The target was a fuselloviral protein from Sulfolobaceae: MSINKEKLGADKVIKNSLDYCDLYIIQKGDKVFLLYLFERRGYYYFKIMPEIVGKWEDCENVVYTAFGLFGFVSNQEELEQKIKEKIEVLMRNVST

The starting antibody Fv, with its heavy (HC) and light (LC) chains each numbered sequentially, was: VH: QITLKESGPTLVKPTQTLTLTCTVSGFSLTSYNVHWIRQPPGKALEWLGVIWHRGNTNYNAAFMSRLTITKDNSKNQVVLTMNNMDPVDTATYYCARSDPKDFFLDYWGQGTLVTVSS VL: DIQMTQSPSSLSASVGDRVTITCKASQDSIWIVAWYQQKPGKAPKLLIYDASYRETGVPDRFSGSGYGTDFTFTISSLQPEDIATYFCQQDRRRRLTFGQGTKLEIK

Predicted complex (target, then binder):
């Protein structure tokens, strides 16, 4: 599974495959976002958040935190669009 | 055909160490996690722990001090070691597998009854 | 650790009845809950995963639903071969916890 940086409008995307999910580190401008992606049988879900001071949640705990934005999609084509939308929401919240 | 089979002693004396072997076929231990679960007669299932496809382990806190799970990927074997057995540890012991991306147990062994008594 | 509390602990029903079993988690499990069937003397069999998805080969009469802490398992029309004990399961924090089971019998 690979996330396309151009479809996100991001400068850099780094994938780190973990035991329970995939962690993507996404740079857009001077902001960094953490995307925790879970592939299930027939759908995906994810949690995305601004990076906090070099300390990252692990896969099994991240879905239970209130921090960040949650998303669901049934296919990869929708996945990148939904991720892009969530990044835009996070960028607005940080700016205000 | 995916199979898991538990083997080892069926009778253990109190204070002794139990060693059970789960032998797997039809999948690689480098691709799937293997769990140990027990069930006392007439009672609920009790999760003991897991060894991940990469070799790291996680244990039920209630058993952590006396439980060890190891594996040999080339022999298709996962080994449960449980120290200081007590009559309350009498149960059917199962091994079961899960995909690393989720934790539901899609294939189980048939189980082996281990009796702990003098 | 998270406790899973099943209700009822035993249930007697007639062939053709709708059967409902519930499971309550002591902490939020979102939808990461599974249901197993265990026939006497056999290992459990996975029926439902992620609250509502049927495992391959599981008949349509078995279904599940729920989110957060409250989960429901339903057999829409009970068949004689459905006599078993049913367990729910969650896996928060890389630790599996099972419900205590519901023993289902035919009247």
């Amino acid at each position: 599974m690979s996330i396309n940086k151009e479809k996100l409008g991001a400068d850099k995307v780094i994938k780190n495959s973990l035991d329970y999910c995939d962690l993507y580190i996404i740079q857009k401008g001077d902001k960094v976002f953490l995307l925790y992606l879970f592939e299930r049988r027939g759908y995906y879900y994810f949690k995305i958040m601004p990076e906090i001071v070099g300390k990252w949640e692990d896969c099994e705990n991240v879905v239970y935190t209130a921090f960040g934005l949650f998303g669901f999609v049934s296919n990869q084509e929708e996945l990148e669009q939904k991720i892009k939308e969530k990044i835009e929401v996070l960028m607005r919240n940080v700016s205000t | 055909q995916i199979t898991l089979k538990e083997s080892g002693p069926t009778l253990v004396k109190p204070t002794q160490t139990l060693t059970l072997t789960c032998t797997v076929s039809g999948f690689s231990l480098t691709s799937y996690n293997v769990h140990w679960i027990r069930q006392p007669p007439g009672k609920a299932l009790e999760w003991l722990g897991v060894i991940w496809h990469r070799g790291n382990t996680n244990y039920n806190a209630a058993f952590m001090s006396r439980l060890t799970i190891t594996k040999d990927n080339s022999k298709n074997q996962v080994v449960l070691t449980m120290n200081n057995m007590d009559p309350v540890d009498t149960a059917t012991y199962y091994c079961a597998r899960s995909d690393p991306k989720d934790f539901f147990l899609d294939y189980w062994g048939q189980g082996t009854l281990v009796t702990v008594s003098s | 650790d998270i406790q899973m509390t099943q209700s009822p602990s035993s249930l007697s029903a007639s062939v053709g009845d709708r059967v409902t079993i519930t499971c309550k988690a002591s902490q939020d499990s979102i939808w990461i809950v599974a249901w197993y069937q265990q026939k006497p003397g056999k290992a459990p069999k996975l029926l439902i995963y992620d609250a509502s998805y049927r495992e391959t080969g599981v008949p349509d009469r078995f279904s599940g639903s729920g989110y957060g802490t409250d989960f429901t398992f339903t057999i829409s029309s009970l068949q004689p071969e459905d006599i078993a004990t049913y367990f729910c399961q969650q896996d928060r924090r890389r630790r599996l916890t099972f419900g205590q089971g519901t023993k289902l019998e035919i009247k």

All structures and outcomes described here were computed rather than measured, and remain unverified predictions.

## Mutant 1: LC D28→T

LC D28→T was predicted to be neutral for binding, so the starting design remained the reference. Aspartate and threonine both only grazed target Y64, suggesting that the charge at this CDR-L1 position mattered little.

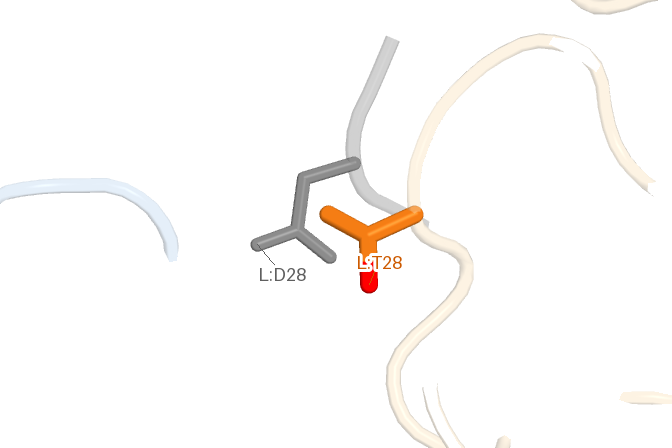
LC D28→T, with the old side chain gray and the new one orange; target residues are blue in close-ups, though none is near enough to appear here. Dashes in these pictures mark polar contacts in a single prediction; the discussion ignores those that don't recur across predictions.

## Mutant 2: HC K101→R, LC I32→L, LC D91→G

The variant with HC K101→R, LC I32→L and LC D91→G was a weaker predicted binder than the reference. HC K101 had formed a salt bridge with target D22 and a backbone hydrogen bond to target R40. LC D91 had hydrogen-bonded to target Y20, while LC I32 had only brushed target R40 and Y45. The mutant could not be placed reliably, and no single swap could be blamed.

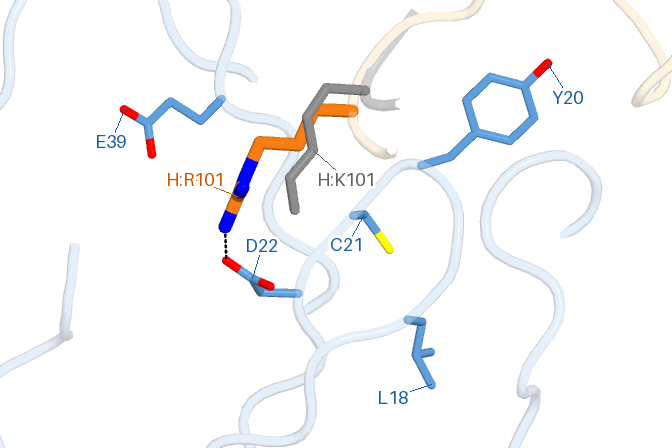
HC K101→R beside target L18, Y20, C21, D22 and E39.

## Mutant 3: LC Y49→V, LC D91→T, LC R93→I

With LC Y49→V, LC D91→T and LC R93→I, the binder was predicted to perform like the reference, which stayed in place. Valine kept the tyrosine's packing against target R41. Threonine gave up the hydrogen bond to target Y20, while isoleucine turned a glancing contact with target E60 into a backbone hydrogen bond. LC W31 also lost its packing on target F70, so gains and losses may have cancelled.

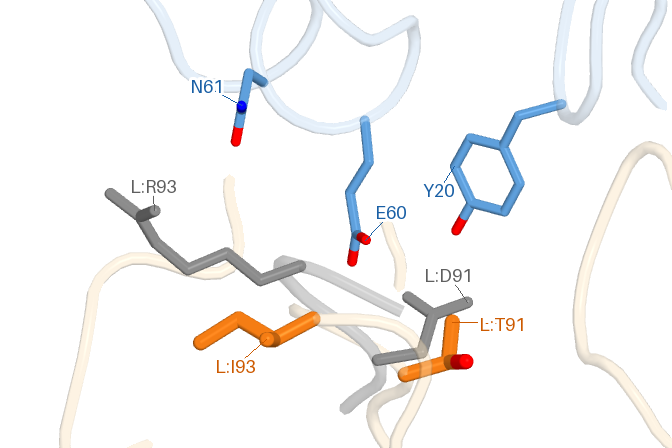
LC R93→I and LC D91→T with target Y20, E60 and N61.

## Mutant 4: HC D102→M

The complex bearing HC D102→M was predicted to be tighter, and this mutant became the reference. The CDR-H3 aspartate had hardly reached target R40 and R41, despite their opposite charge. Methionine packed against R40, and LC D28 gained packing and a backbone hydrogen bond with target Y64. Arginine has a long aliphatic stem, and covering it was probably worth more than an unpaired acid nearby.

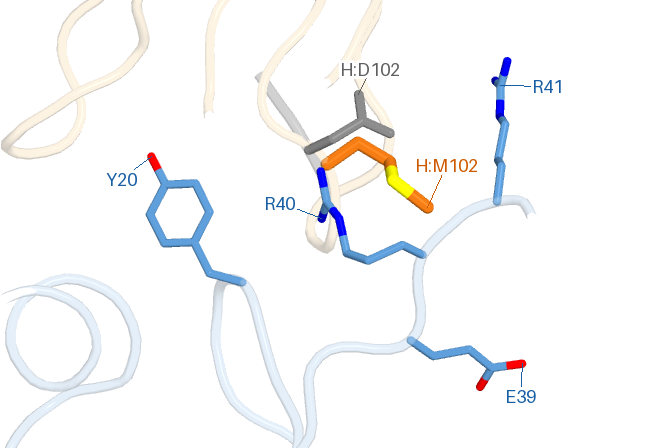
HC D102→M with target Y20, E39, R40 and R41.

## Mutant 5: HC F103→Y

HC F103→Y was neutral for modelled binding and was not kept. This CDR-H3 phenylalanine had rested against target Y20 and R40. Tyrosine retained only the Y20 contact, and its hydroxyl found no partner on the target.

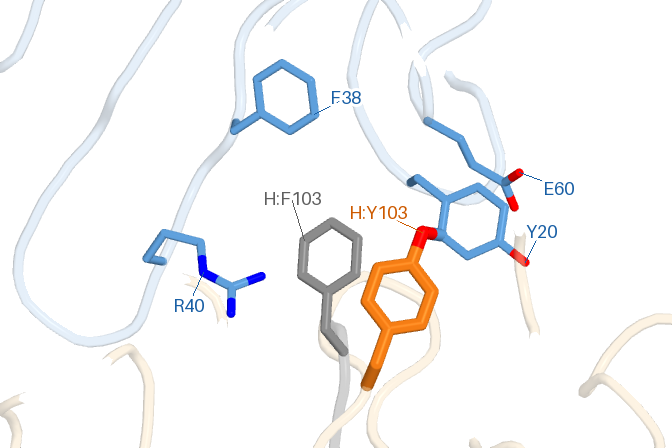
HC F103→Y among target Y20, F38, R40 and E60.

## Mutant 6: LC D91→I

The LC D91→I variant was predicted to bind about as well as the reference and was set aside. The CDR-L3 aspartate had hydrogen-bonded to target Y20 but lay near the like charge of target E60. Isoleucine still packed on Y20 and made a backbone hydrogen bond to target Y64. LC W31 and I32 gained packing in the target's V63–Y64 patch as LC D28 lost its hold there, apparently an even trade.

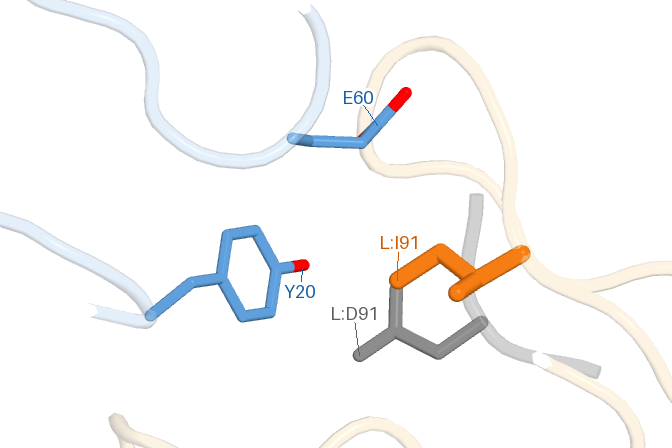
LC D91→I beside target Y20 and E60.

## Mutant 7: LC D50→T

With LC D50→T, predicted binding fell far below that of the reference. This CDR-L2 aspartate had made both a salt bridge with target R40 and a hydrogen bond to target Y43. No dependable pose emerged with threonine, probably because a neutral hydroxyl cannot do both jobs.

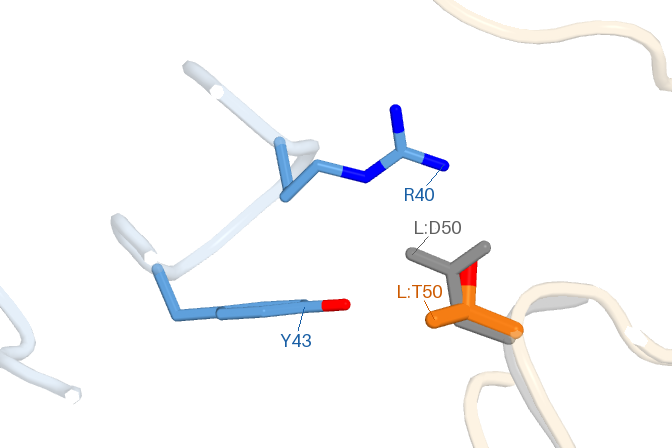
LC D50→T laid onto the reference pose, with target R40 and Y43.

## Mutant 8: HC P100→N, HC F103→M, LC Y49→Q

The complex carrying HC P100→N, HC F103→M and LC Y49→Q was modelled as looser than the reference. Asparagine lost the proline's main-chain hydrogen bond with target Y20 and only skimmed target D19. Methionine packed on Y20 but no longer on target R40. Glutamine stayed against target R41 without the tyrosine's hydrogen bond to its backbone. R41 also lost contact with HC F104 and now lay near the positive HC R97. Removing the proline may have relaxed CDR-H3, but the swaps' effects could not be separated.

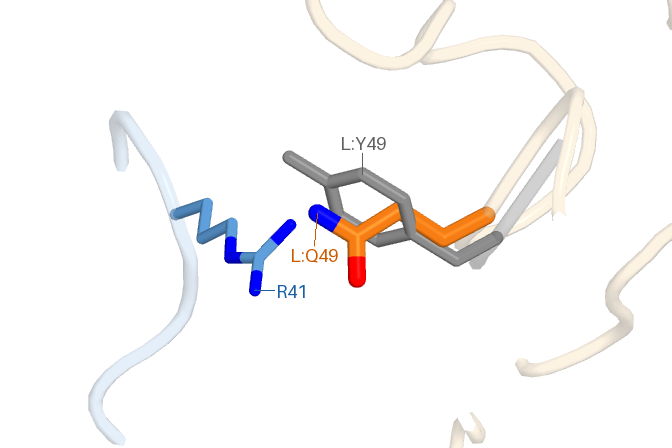
LC Y49→Q next to target R41.

## Mutant 9: HC K101→E, LC I30→V, LC D50→S

Together, HC K101→E, LC I30→V and LC D50→S were highly unfavorable for predicted binding. In the reference, the lysine paired with target D22 and hydrogen-bonded to target S17 and the backbone of L18 and C21, while LC I30 covered target V63 and Y64. The mutant's pose was uncertain. Glutamate would be expected to repel D22, and serine could not keep the salt bridge with target R40, so either or both may have contributed.

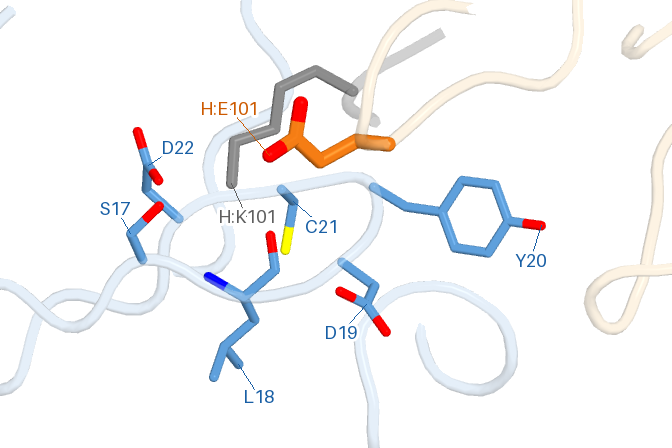
HC K101→E laid onto the reference pose, with target S17 through D22.

## Mutant 10: LC D50→K

Set against the reference, the LC D50→K variant was a far weaker predicted binder. It removed the carboxylate that held target R40 and Y43, and it had no well-defined placement. Lysine would presumably also put a positive charge against R40.

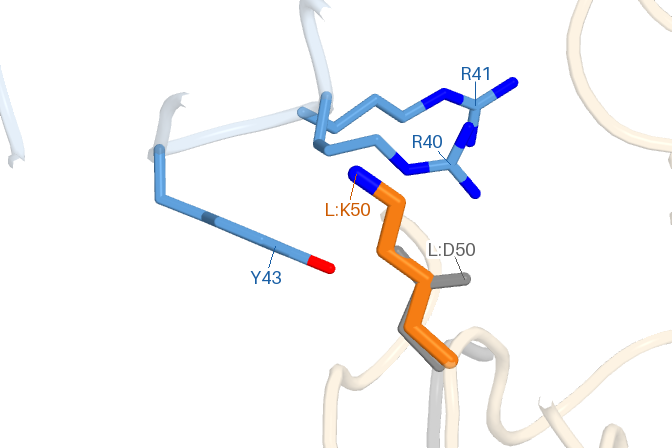
LC D50→K laid onto the reference pose, with target R40, R41 and Y43.

## Mutant 11: HC F104→Y

With HC F104→Y, the binder was expected to match the reference, and the swap was not carried forward. This CDR-H3 ring exchanged packing on target R41 for a hydrogen bond to target R40, seemingly of similar worth.

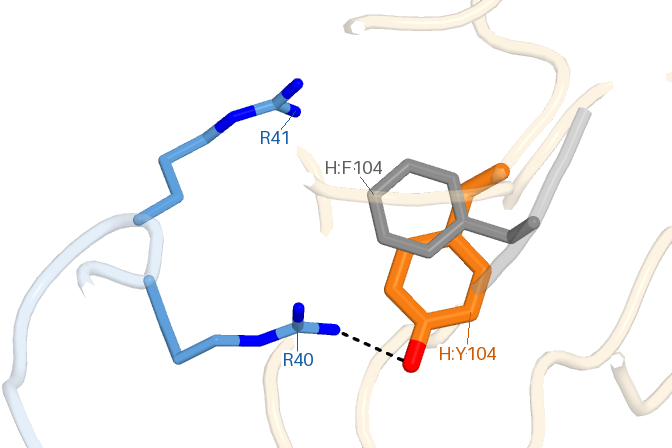
HC F104→Y beside target R40 and R41.

## Mutant 12: LC S29→I

The complex with LC S29→I was computed to be tighter, making this mutant the new reference. The contacts did not explain why. Both CDR-L1 side chains made only marginal contact with target Y64, and the one change elsewhere was a loss of packing between HC W52 and target Y20.

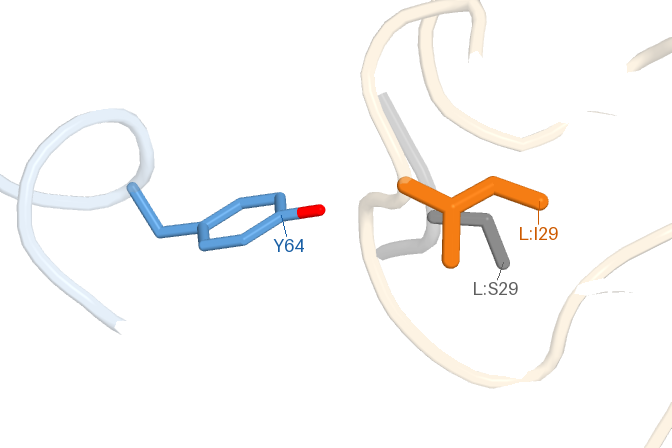
LC S29→I near target Y64.

## Mutant 13: HC K101→F

HC K101→F was predicted to be strongly unfavorable for binding. The salt bridge with target D22 and the backbone hydrogen bond to target R40 disappeared, and the binder adopted a different pose. There, phenylalanine packed against target Y20, F38, C59 and E60 and made a backbone hydrogen bond to target Y45. These contacts apparently could not replace a positive charge anchored at D22.

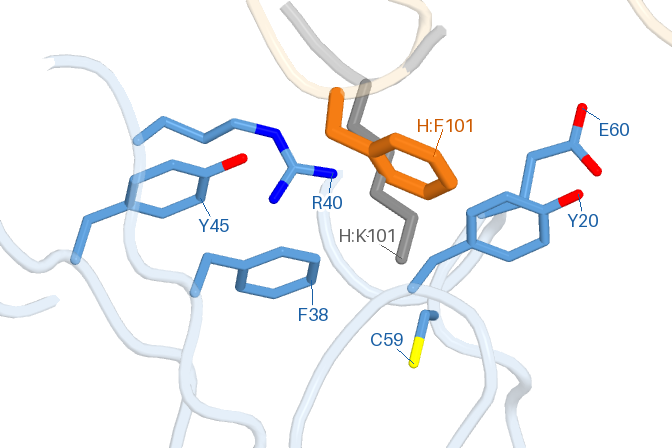
HC K101→F with the old binder laid onto the new pose, showing target Y20, F38, R40, Y45, C59 and E60.

## Mutant 14: HC W52→Y, HC K101→R, HC F103→L

The variant combining HC W52→Y, HC K101→R and HC F103→L was a stronger predicted binder than the reference and replaced it. In CDR-H2, tryptophan's packing on target D19 gave way to a tyrosine hydrogen bond with target Y20. Arginine kept the salt bridge with target D22 and, though the bond to target R40 was lost, hydrogen-bonded to the target backbone at L18, D19 and C21. Leucine largely withdrew from Y20, which LC R94 now contacted. A guanidinium group can reach several carbonyls at once and may suit this loop, but the gain belonged to the three swaps jointly.

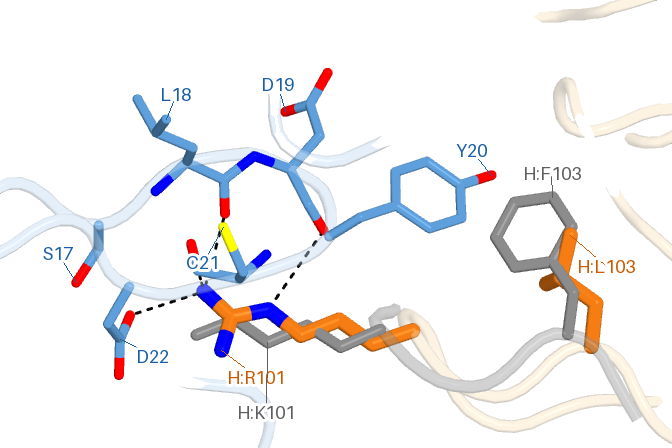
HC K101→R and HC F103→L with target S17 through D22.

## Mutant 15: LC D50→G

With LC D50→G, the binder was predicted to underperform the reference by a wide margin. Glycine left no side chain to engage target R40 or Y43, and the binding mode was again unresolved, consistent with a need for the carboxylate.

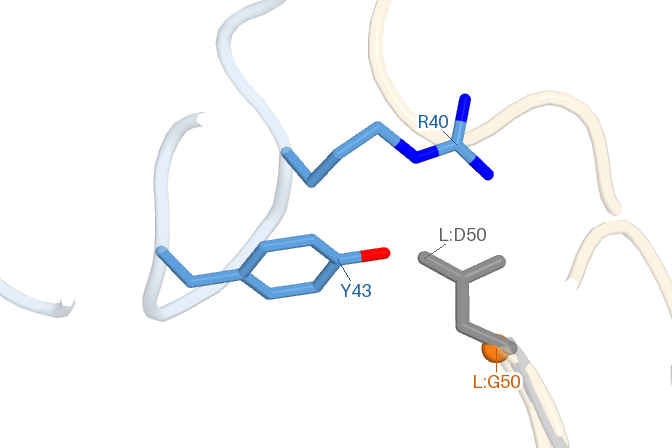
LC D50→G laid onto the reference pose, with target R40 and Y43.

## Mutant 16: LC R92→V

The complex bearing LC R92→V was predicted to be looser than the reference. Both residues at this CDR-L3 position packed on target Y64, and the mutant even added contacts elsewhere, including a salt bridge from LC R94 to target D19. The contacts therefore left the loss unexplained, although a long arginine may cover a tyrosine ring better than valine does.

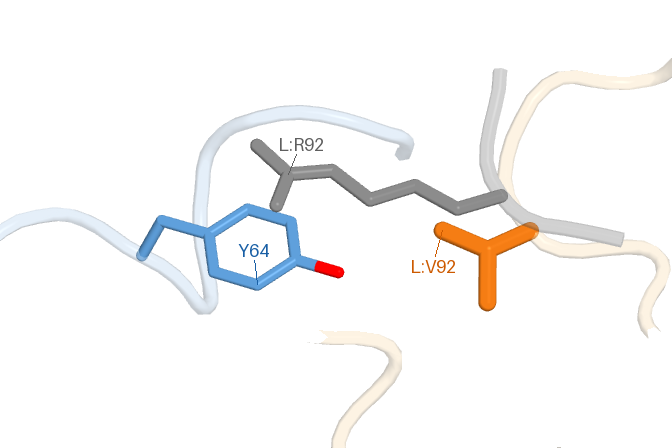
LC R92→V against target Y64.

## Mutant 17: LC Y49→E

LC Y49→E was very unfavorable for computed binding. At this framework position, glutamate still packed on target R41 and gained a salt bridge with it, but lost the hydrogen bond to its backbone. Farther away, HC R101 lost its bonds to the backbone of target D19 and C21. With LC D50 and E55 already serving the target's arginine pair, another acid may have crowded the site with negative charge.

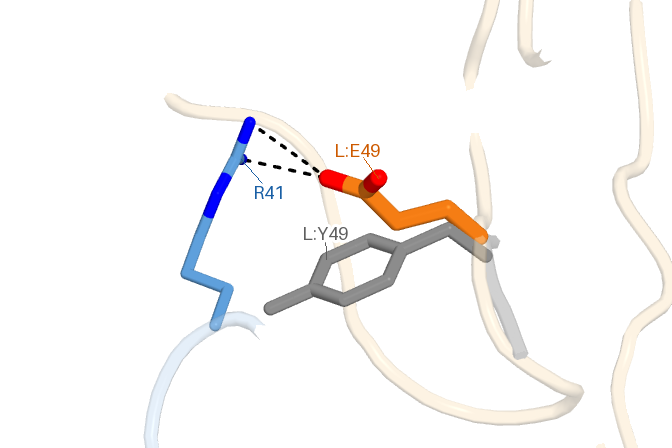
LC Y49→E next to target R41.

## The best design

Mutant 14 was the best overall and was predicted to bind far better than the start. It carried HC W52→Y, HC K101→R, HC D102→M, HC F103→L and LC S29→I.

Its sequence was: VH: QITLKESGPTLVKPTQTLTLTCTVSGFSLTSYNVHWIRQPPGKALEWLGVIYHRGNTNYNAAFMSRLTITKDNSKNQVVLTMNNMDPVDTATYYCARSDPRMLFLDYWGQGTLVTVSS VL: DIQMTQSPSSLSASVGDRVTITCKASQDIIWIVAWYQQKPGKAPKLLIYDASYRETGVPDRFSGSGYGTDFTFTISSLQPEDIATYFCQQDRRRRLTFGQGTKLEIK

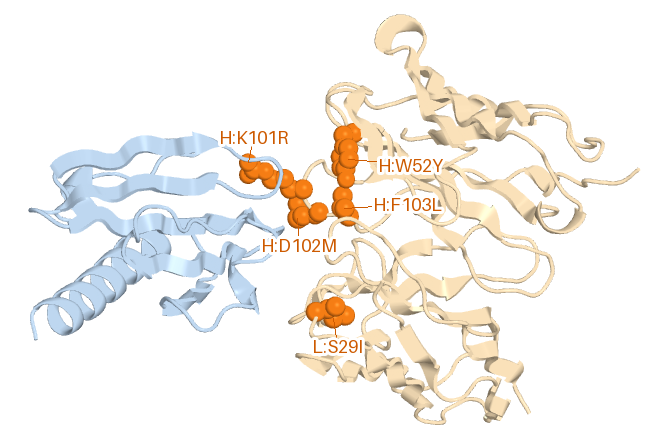
The whole final complex, with the target pale blue, the binder pale orange and the side chains that differ from the start as orange spheres.

## What this target wants

The predictions favored two charged anchors. One was aspartate at LC 50, facing target R40 and Y43, where every replacement came with a large loss. The other was a long, positive hydrogen-bond donor at HC 101, facing target D22 and the preceding loop. Lysine served there, and the best design had arginine.

Around these anchors, the models favored methionine at HC 102 against target R40, arginine over valine at LC 92 against target Y64 and, for unclear reasons, isoleucine at LC 29. The best design also paired HC Y52 with target Y20 and set LC Y49 against target R41. LC W31 lay among target Y43, Y45, F70 and F72, while HC R54, LC E55 and LC R94 formed salt bridges with target D19, R41 and E60, respectively, although these four binder residues were never varied.

LC 28, LC 91, HC 103 and HC 104 tolerated the single swaps tried. The predictions argued against removing or reversing either anchor's charge, and against an acid at LC 49, even though it offered another salt bridge.